Side-chain changes in a minibinder for a Deinococcus endonuclease

The target was the DNA/RNA non-specific endonuclease from Deinococcus taeanensis, possibly just one domain of it.

Target sequence: MAGTTTLTGKAAPAARTATCQGKVGNLDNPDGYDGGHLVGSQLGGWGRRANMVPQEQNFNRGNYAQIENQTAKCTPLTRSSLTYLARVTYLNLSTNTPSTWTLEPKLNGEVITRTFDNAPYGGPNGTTSRQQIVNWLISKGCV

Starting binder sequence: MSLILKDNGDISTLSLKDGESEFRITVKRKNKNDNSYEVELEVPLSKKDEFRKALDKAAESGKLDELEELMFKPSGKEREITIKLPD

Folding the sequences together gives this model.
């Protein structure tokens, strides 16, 4: 979550339309951003204000989606539990759009953590970081 | 199965419990000392579909919307709200 308009620590009026993914993407930017899920819907993440922030659209649709797709392949591991942490940070208190995005999937007590820029490809190291998370998930049986 | 919201200022936890299995989402809101926002999801993979179905029912009833609104209106006091879900 809530990558909603309340990320500045102030009460936000966006609650009136919290289920609208497109409106989240446009909170600060007229285009180029999606209402991105912090935890993907394939993992049970909500399409709701608590779980959505403005996310640069190439990052959302490319490297981030690939991580979500691979993580969803952990589902057949019925004797496993998955903990998935998404942390976003902001350059200042007045923006609704985070600057960084940290992902930390944890499976059966083992973890990998990578940080991305909220930018095309997840930033200059984003594709490498995506591959590292995906390979880690594959090594754990998420295939 | 019960939907439980625990809220203690900066941290809100929304959970569904079925026996010892617990689907849990924890939200840490930013404060003046920490401009980060965190969401952590814990998914018991053996029961993922069952919990998804329960969340859908909570959404259809409007109770999920009400609990989520409470997560964004700090009370200044610790609180816990439990709602039993129909099977």
């Amino acid at each position: 979550m809530a990558g909603t308009t309340t990320l500045t620590g102030k009460a936000a009026p966006a609650a009136r339309t919290a289920t609208c993914q497109g409106k989240v993407g446009n909170l600060d930017n007229p285009d180029g951003y999606d209402g991105g899920h912090l935890v993907g819907s394939q993992l049970g993440g909500w399409g709701r204000r608590a779980n959505m922030v403005p996310q640069e659209q190439n990052f959302n649709r490319g490297n981030y989606a690939q991580i979500e797709n691979q993580t969803a392949k952990c589902t057949p591991l019925t004797r496993s539990s998955l903990t998935y942490l998404a942390r976003v940070t902001y350059l200042n208190l007045s923006t609704n759009t985070p600057s960084t995005w940290t992902l930390e999937p944890k499976l059966n007590g083992e973890v990998i953590t990578r940080t991305f820029d909220n930018a095309p490809y997840g930033g200059p190291n984003g594709t490498t970081s995506r591959q590292q998370i995906v390979n880690w998930l594959i090594s754990k049986g998420c295939v | 199965m019960s939907l439980i919201l625990k809220d203690n200022g900066d941290i809100s936890t929304l959970s569904l419990k079925d026996g010892e299995s617990e689907f849990r989402i924890t939200v840490k809101r930013k404060n003046k000392n920490d401009n980060s926002y965190e969401v952590e999801l814990e998914v018991p993979l053996s029961k993922k579909d069952e919990f998804r179905k329960a969340l859908d029912k909570a959404a259809e009833s409007g109770k999920l919307d009400e609990l989520e609104e409470l997560m964004f209106k700090p009370s200044g006091k610790e609180r816990e709200i439990t709602i039993k879900l129909p099977d």

Every structure here was computed, and every effect on binding was judged from a predicted interface rather than measured.

We began with L41I, in the binder's fourth strand. The leucine lay against target V39 and L43 and made a backbone hydrogen bond with Y84. Carrying L41I, the binder was predicted to bind less well than the template, meaning the best design so far, which we kept. Isoleucine touched target L38, V39 and N51, and its backbone paired with A86 instead. That suggests the strand had slipped along its partner.

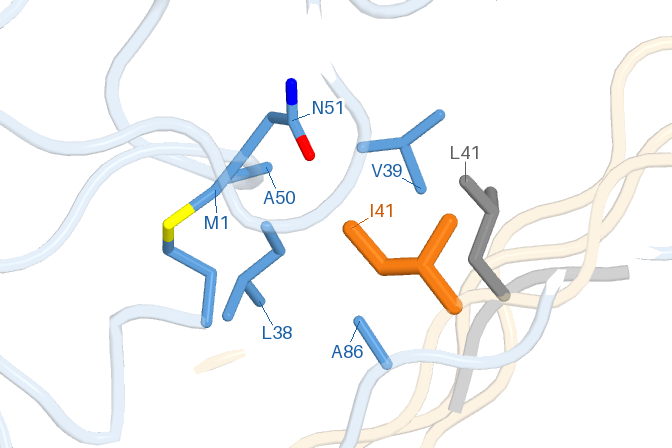
L41I near target L38, V39, N51 and A86, with the old binder laid onto the new pose, the old side chain gray, the new one orange and target residues blue. Each close-up shows one of several predicted models, with close polar atoms joined by dashes; a bond that most other predictions lack is treated as absent in the text.

Next came Y37V, on the same strand. The tyrosine touched target L38 and V88 and hydrogen-bonded to the backbones of A50 and V88. With Y37V in place, the binder appeared in the model to underperform the template. The pose shifted, and valine kept only the backbone pairing with V88. It was probably too short to fill the ring's space.

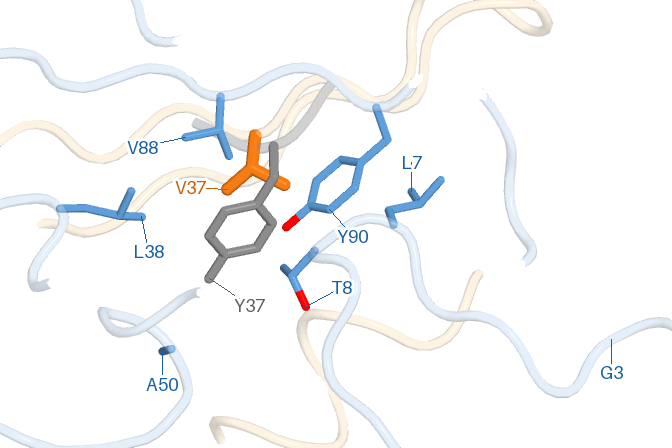
Y37V with target L38, A50, V88 and Y90.

D34I changed an aspartate near the start of that strand, which had no steady contact with the target. The thing to know about D34I is that it strengthened the predicted interaction, so it became the template. Isoleucine rested against target Y90, plausibly offering the ring a better nonpolar partner. The pose also shifted, bringing binder F23 onto target V39 and G45, so the benefit may not all have been local.

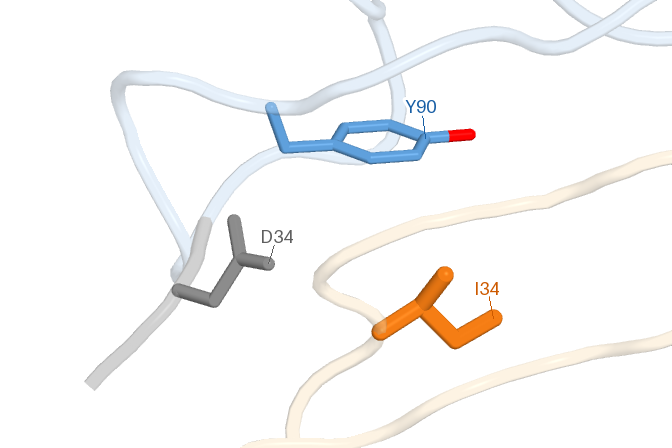
D34I beside target Y90, with the old binder laid onto the new pose.

F72S took us to the binder's second helix, where the phenylalanine lay on target A50. Carrying F72S, the binder was much impaired in predicted binding relative to the template. Serine made no lasting contact, the pose moved, and binder F23 left target V39 and G45. The large ring had probably helped seat the helix against this loop.

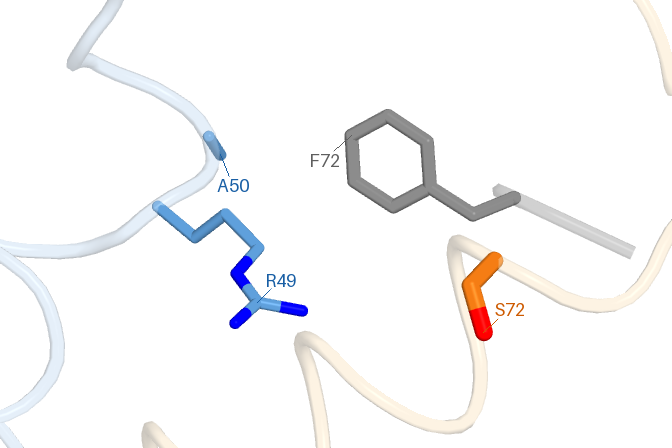
F72S with target R49 and A50.

In the same helix, L64P replaced a leucine that touched target W46. With L64P in place, the binder was predicted to fall far short of the template, and the model could not place it reliably. Proline gives up the leucine's nonpolar reach and lacks a backbone amide hydrogen, so both the contact and the helix may have suffered.

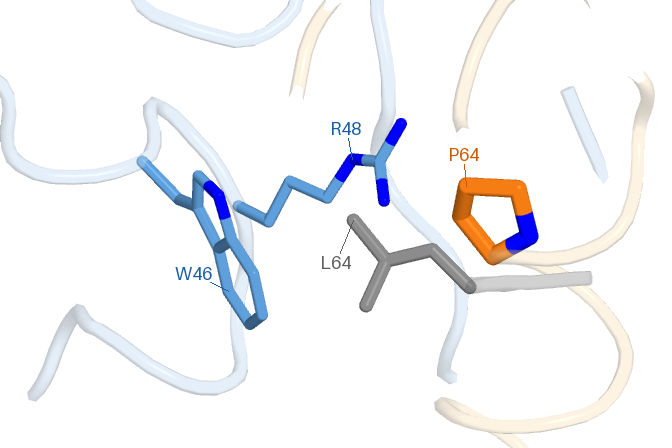
L64P near target W46 and R48, with the variant laid onto the earlier design's pose.

Then we returned to the strand for Y37W. By now the tyrosine touched target L38, A50, V53 and V88. What matters about Y37W is that it greatly strengthened the modelled interaction, and it joined D34I in the template. Tryptophan kept those contacts and the hydrogen bonds to the A50 and V88 backbones, while also reaching target K10 and R49. Valine, tyrosine and tryptophan had done progressively better, suggesting room here for a broad ring that can still donate a hydrogen bond.

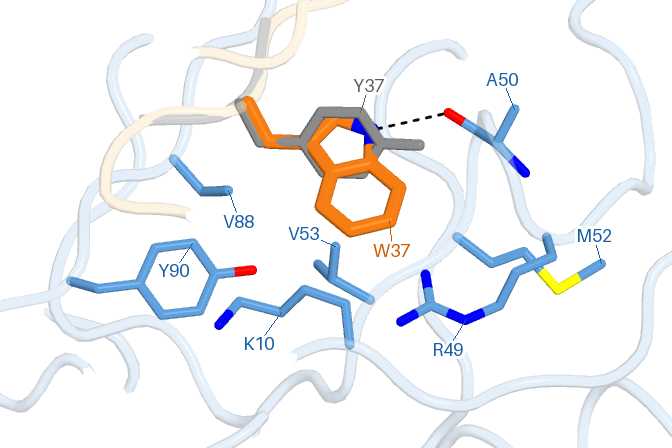
Y37W among target K10, R49, A50, V53, V88 and Y90.

The next step was I34M, at an isoleucine now touching target K10 and Y90. Carrying I34M, the binder was expected to bind far less well than the template. Methionine only grazed target L93, and in the shifted pose binder L16 and F23 lost contacts too. Being nonpolar was apparently not enough; isoleucine's branched, strand-favoring shape may have held this segment in place.

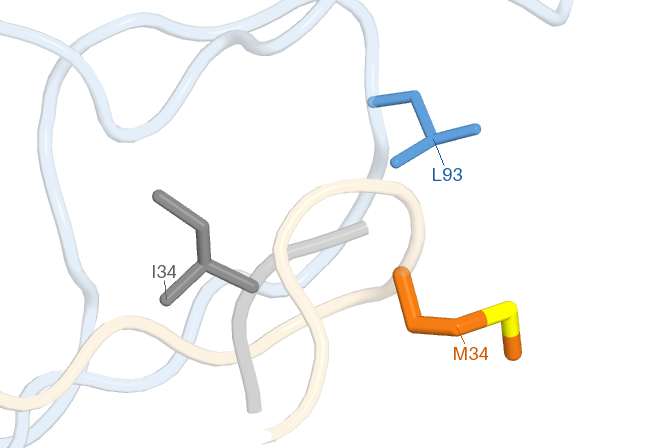
I34M beside target L93, with the old binder laid onto the new pose.

M71W changed a methionine in the second helix that rested on target A50. With M71W in place, the binder appeared to trail the template badly in the prediction. Tryptophan still touched A50, but the pose moved, pulling binder L16 off target W46 and F23 off V39 and G45. The rigid ring may have acted as a wedge where the flexible methionine had fitted.

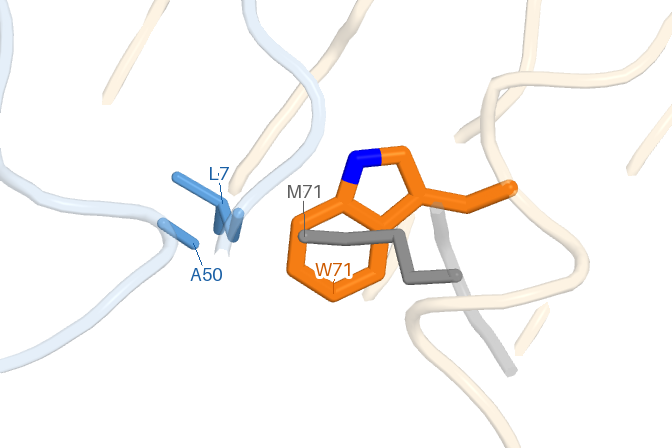
M71W with target L7 and A50.

In the first helix we came to L55F. The leucine touched target G44 and W46 and had a backbone hydrogen bond with W46. The point about L55F is that it weakened the predicted interaction. Phenylalanine still touched W46, but the G44 contact and the hydrogen bond disappeared, as did binder L16's contact with W46. Likely the bulkier ring disturbed the close fit around the target's tryptophan.

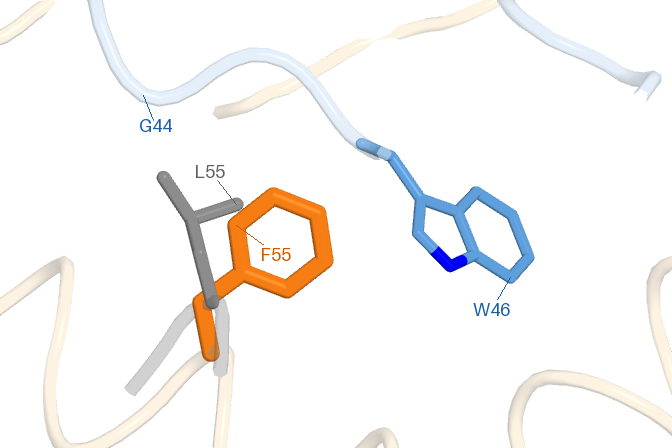
L55F with target G44 and W46.

L45Y lay in the loop after the fourth strand, where leucine nestled among target C74, T75, L77, S80 and L82. Carrying L45Y, the binder was severely impaired in computed binding next to the template. Tyrosine kept the backbone pairing with S80 but lay against T75, P76 and R79, away from C74, L77 and L82. It seemed too large for the leucine's niche.

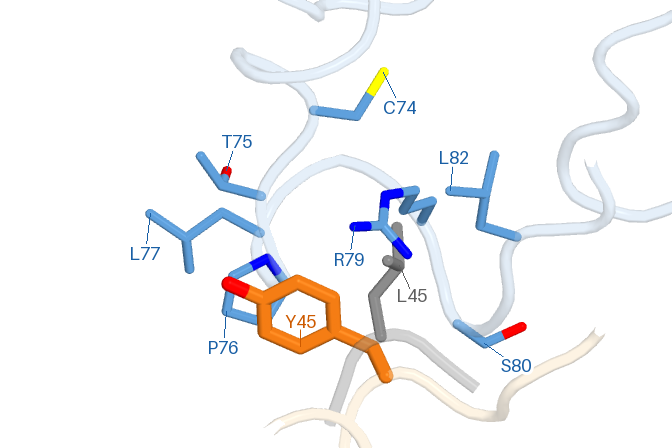
L45Y with target C74, T75, P76, L77, R79, S80 and L82.

E68K reversed a charge in the second helix. The glutamate touched target R49 and A50 and hydrogen-bonded to their backbones. With E68K in place, the binder was predicted to underperform the template by a wide margin. Lysine stayed in contact but lost those bonds, the pose shifted, and binder D65 lost its salt bridge to target R48. Lysine cannot accept hydrogen bonds from backbone amides, and the nearby arginines probably disfavored its charge.

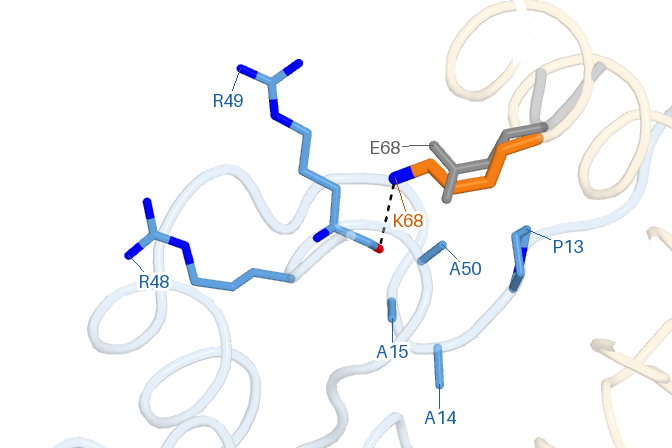
E68K with target R48, R49 and A50.

L41G removed the side chain that lay on target L43, at a residue paired through its backbone with Y84. The thing to know about L41G is that it greatly weakened the predicted interaction. Glycine merely brushed target L82, T83 and Y84, and binder V43 and L45 lost their backbone bonds to L82 and S80. Together with the isoleucine result, this suggested that leucine's particular shape helped keep the strands paired.

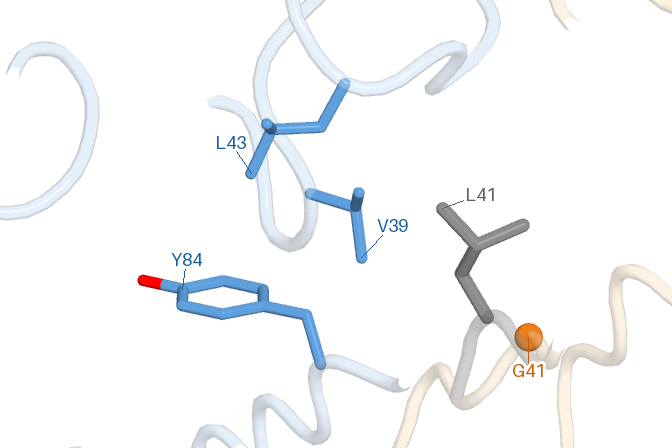
L41G with target V39, L43 and Y84.

L64F revisited the helix leucine on target W46. Carrying L64F, the binder was predicted to bind less well than the template. Phenylalanine touched both W46 and R48, but binder E68 and F72 no longer rested on target R49. The extra bulk may have gained a local contact at the expense of the rest of the helix.

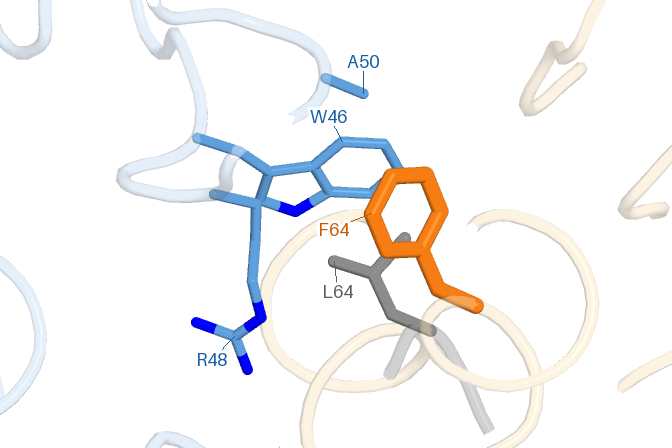
L64F with target W46, R48 and A50.

Next door, D65L replaced the aspartate that formed a salt bridge with target R48. With D65L in place, the binder appeared far weaker than the template in the model. Leucine found no steady partner, the pose shifted, and binder E68 lost its contact with the body of target R49. The charge pair had probably anchored the helix.

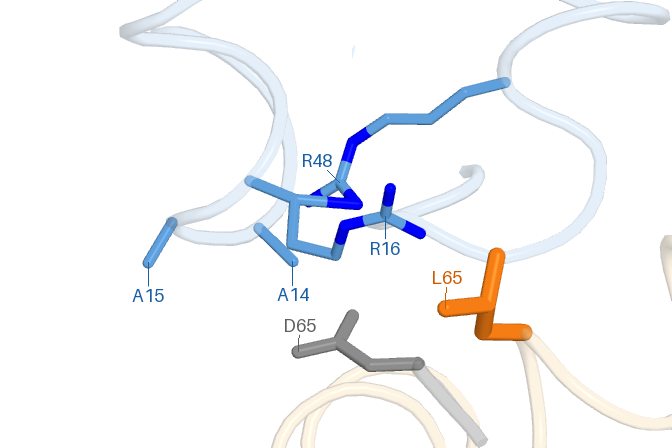
D65L with target A14, A15, R16 and R48.

L45F returned to the loop leucine among target C74, T75, L77, S80 and L82. What stood out about L45F was that it sharply weakened the computed interaction. Phenylalanine kept most of those neighbors and added S81, but lost L77, and binder S46 came off target T78, as it had with tyrosine. Since both rings fared poorly, their bulk or flatness was a likelier cause than tyrosine's hydroxyl.

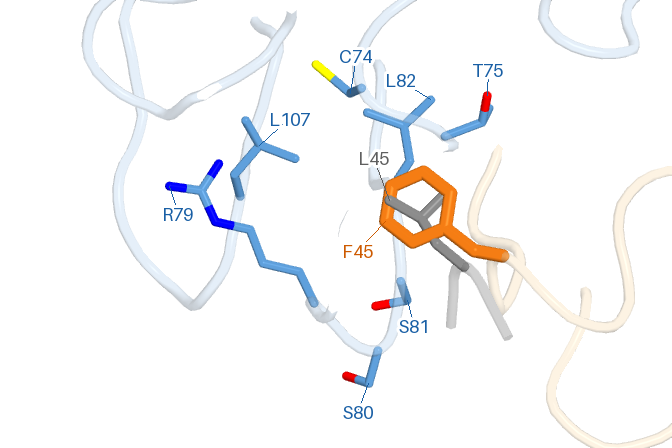
L45F with target C74, T75, S80, S81 and L82.

L64S put a small polar residue in place of the leucine on target W46. Carrying L64S, the binder was heavily impaired in predicted binding against the template, and no dependable placement emerged. So proline's effect need not have come from its backbone alone. Phenylalanine had cost less than either, suggesting that this position needed nonpolar bulk, preferably leucine-sized.

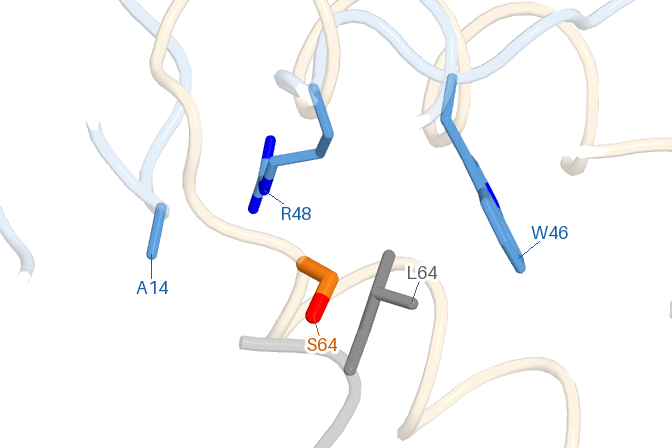
L64S near target W46 and R48, with the variant laid onto the earlier design's pose.

Back on the fourth strand, E42I changed a glutamate that only skimmed target L82 and T83. With E42I in place, the binder was predicted roughly to match the template, which we retained. Isoleucine settled on T83, while binder E38 lost touch with target L85. This side chain probably contributed little either way.

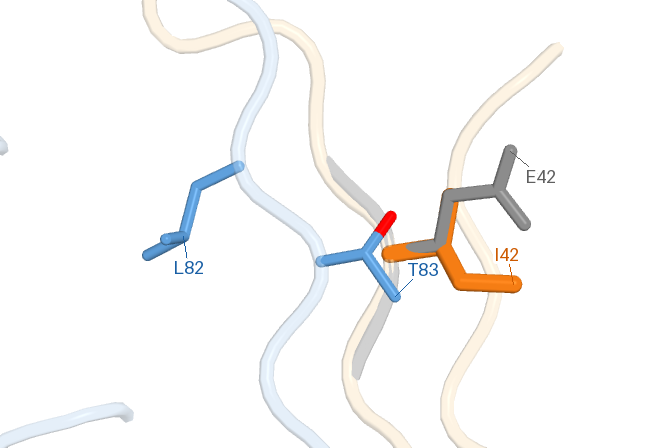
E42I with target L82 and T83.

E68D shortened the glutamate bonded to the backbones of target R49 and A50. The thing to know about E68D is that it weakened the modelled interaction. Aspartate held on to A50 but no longer reached R49. It cost less than lysine had, which suggested that both the negative charge and glutamate's length mattered.

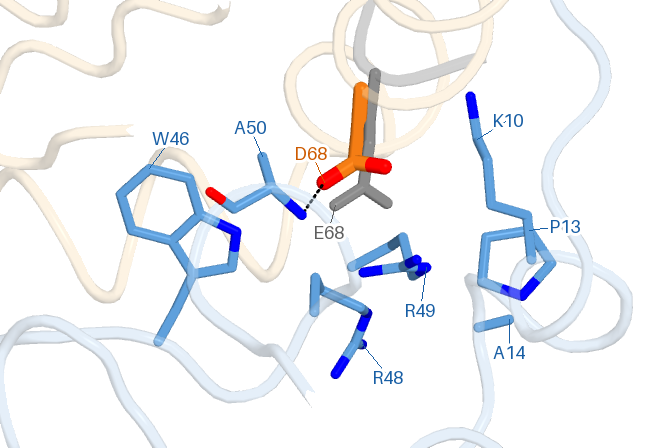
E68D with target R48, R49 and A50.

E40Q neutralized a strand glutamate lying across target T83 and L85. Carrying E40Q, the binder was expected to bind much less well than the template. Glutamine touched the same residues, while binder L16 lost target W46 and F23 lost V39. The local contacts did not explain so large an effect.

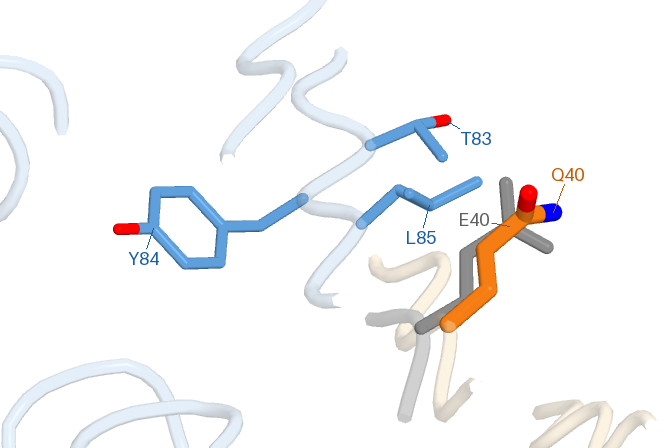
E40Q with target T83, Y84 and L85.

That left D34I/Y37W as the best design overall, with a confidently modelled interface and predicted binding far better than at the start.

Final binder sequence: MSLILKDNGDISTLSLKDGESEFRITVKRKNKNINSWEVELEVPLSKKDEFRKALDKAAESGKLDELEELMFKPSGKEREITIKLPD

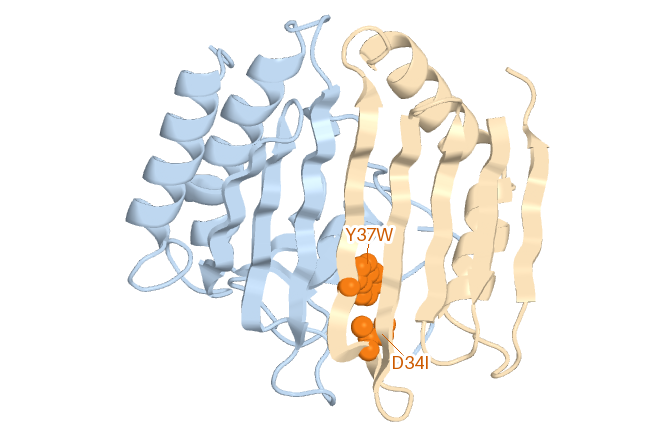
The final complex, with the target pale blue, the binder pale orange and the side chains that differ from the start as orange spheres.

So what did this target want? The predictions favored a binder strand paired along the target's backbone from S80 to Y90. On that strand and the loop after it, they favored isoleucine at binder position 34 against target Y90, tryptophan at 37 between target K10, L38, A50 and V88, and leucines at 41 and 45, facing target L43 and the niche around C74 and L82. Glutamate was preferred to glutamine at 40, for unclear reasons, while 42 tolerated isoleucine.

Across the target's loop from G44 to A50, the predictions favored leucines at binder positions 55 and 64 around W46, with M71 and F72 over A50. They also favored acidic side chains here: binder D65 to pair with target R48, and E68 to reach the backbones of R49 and A50.

The changes they argued against were shrinking binder positions 37, 41, 64, 68 or 72, removing or reversing those negative charges, and treating similar nonpolar residues as interchangeable at 34 or 41. Larger rings were disfavored at 45, 55, 64 and 71. Of the places where one was tried, only position 37 rewarded it.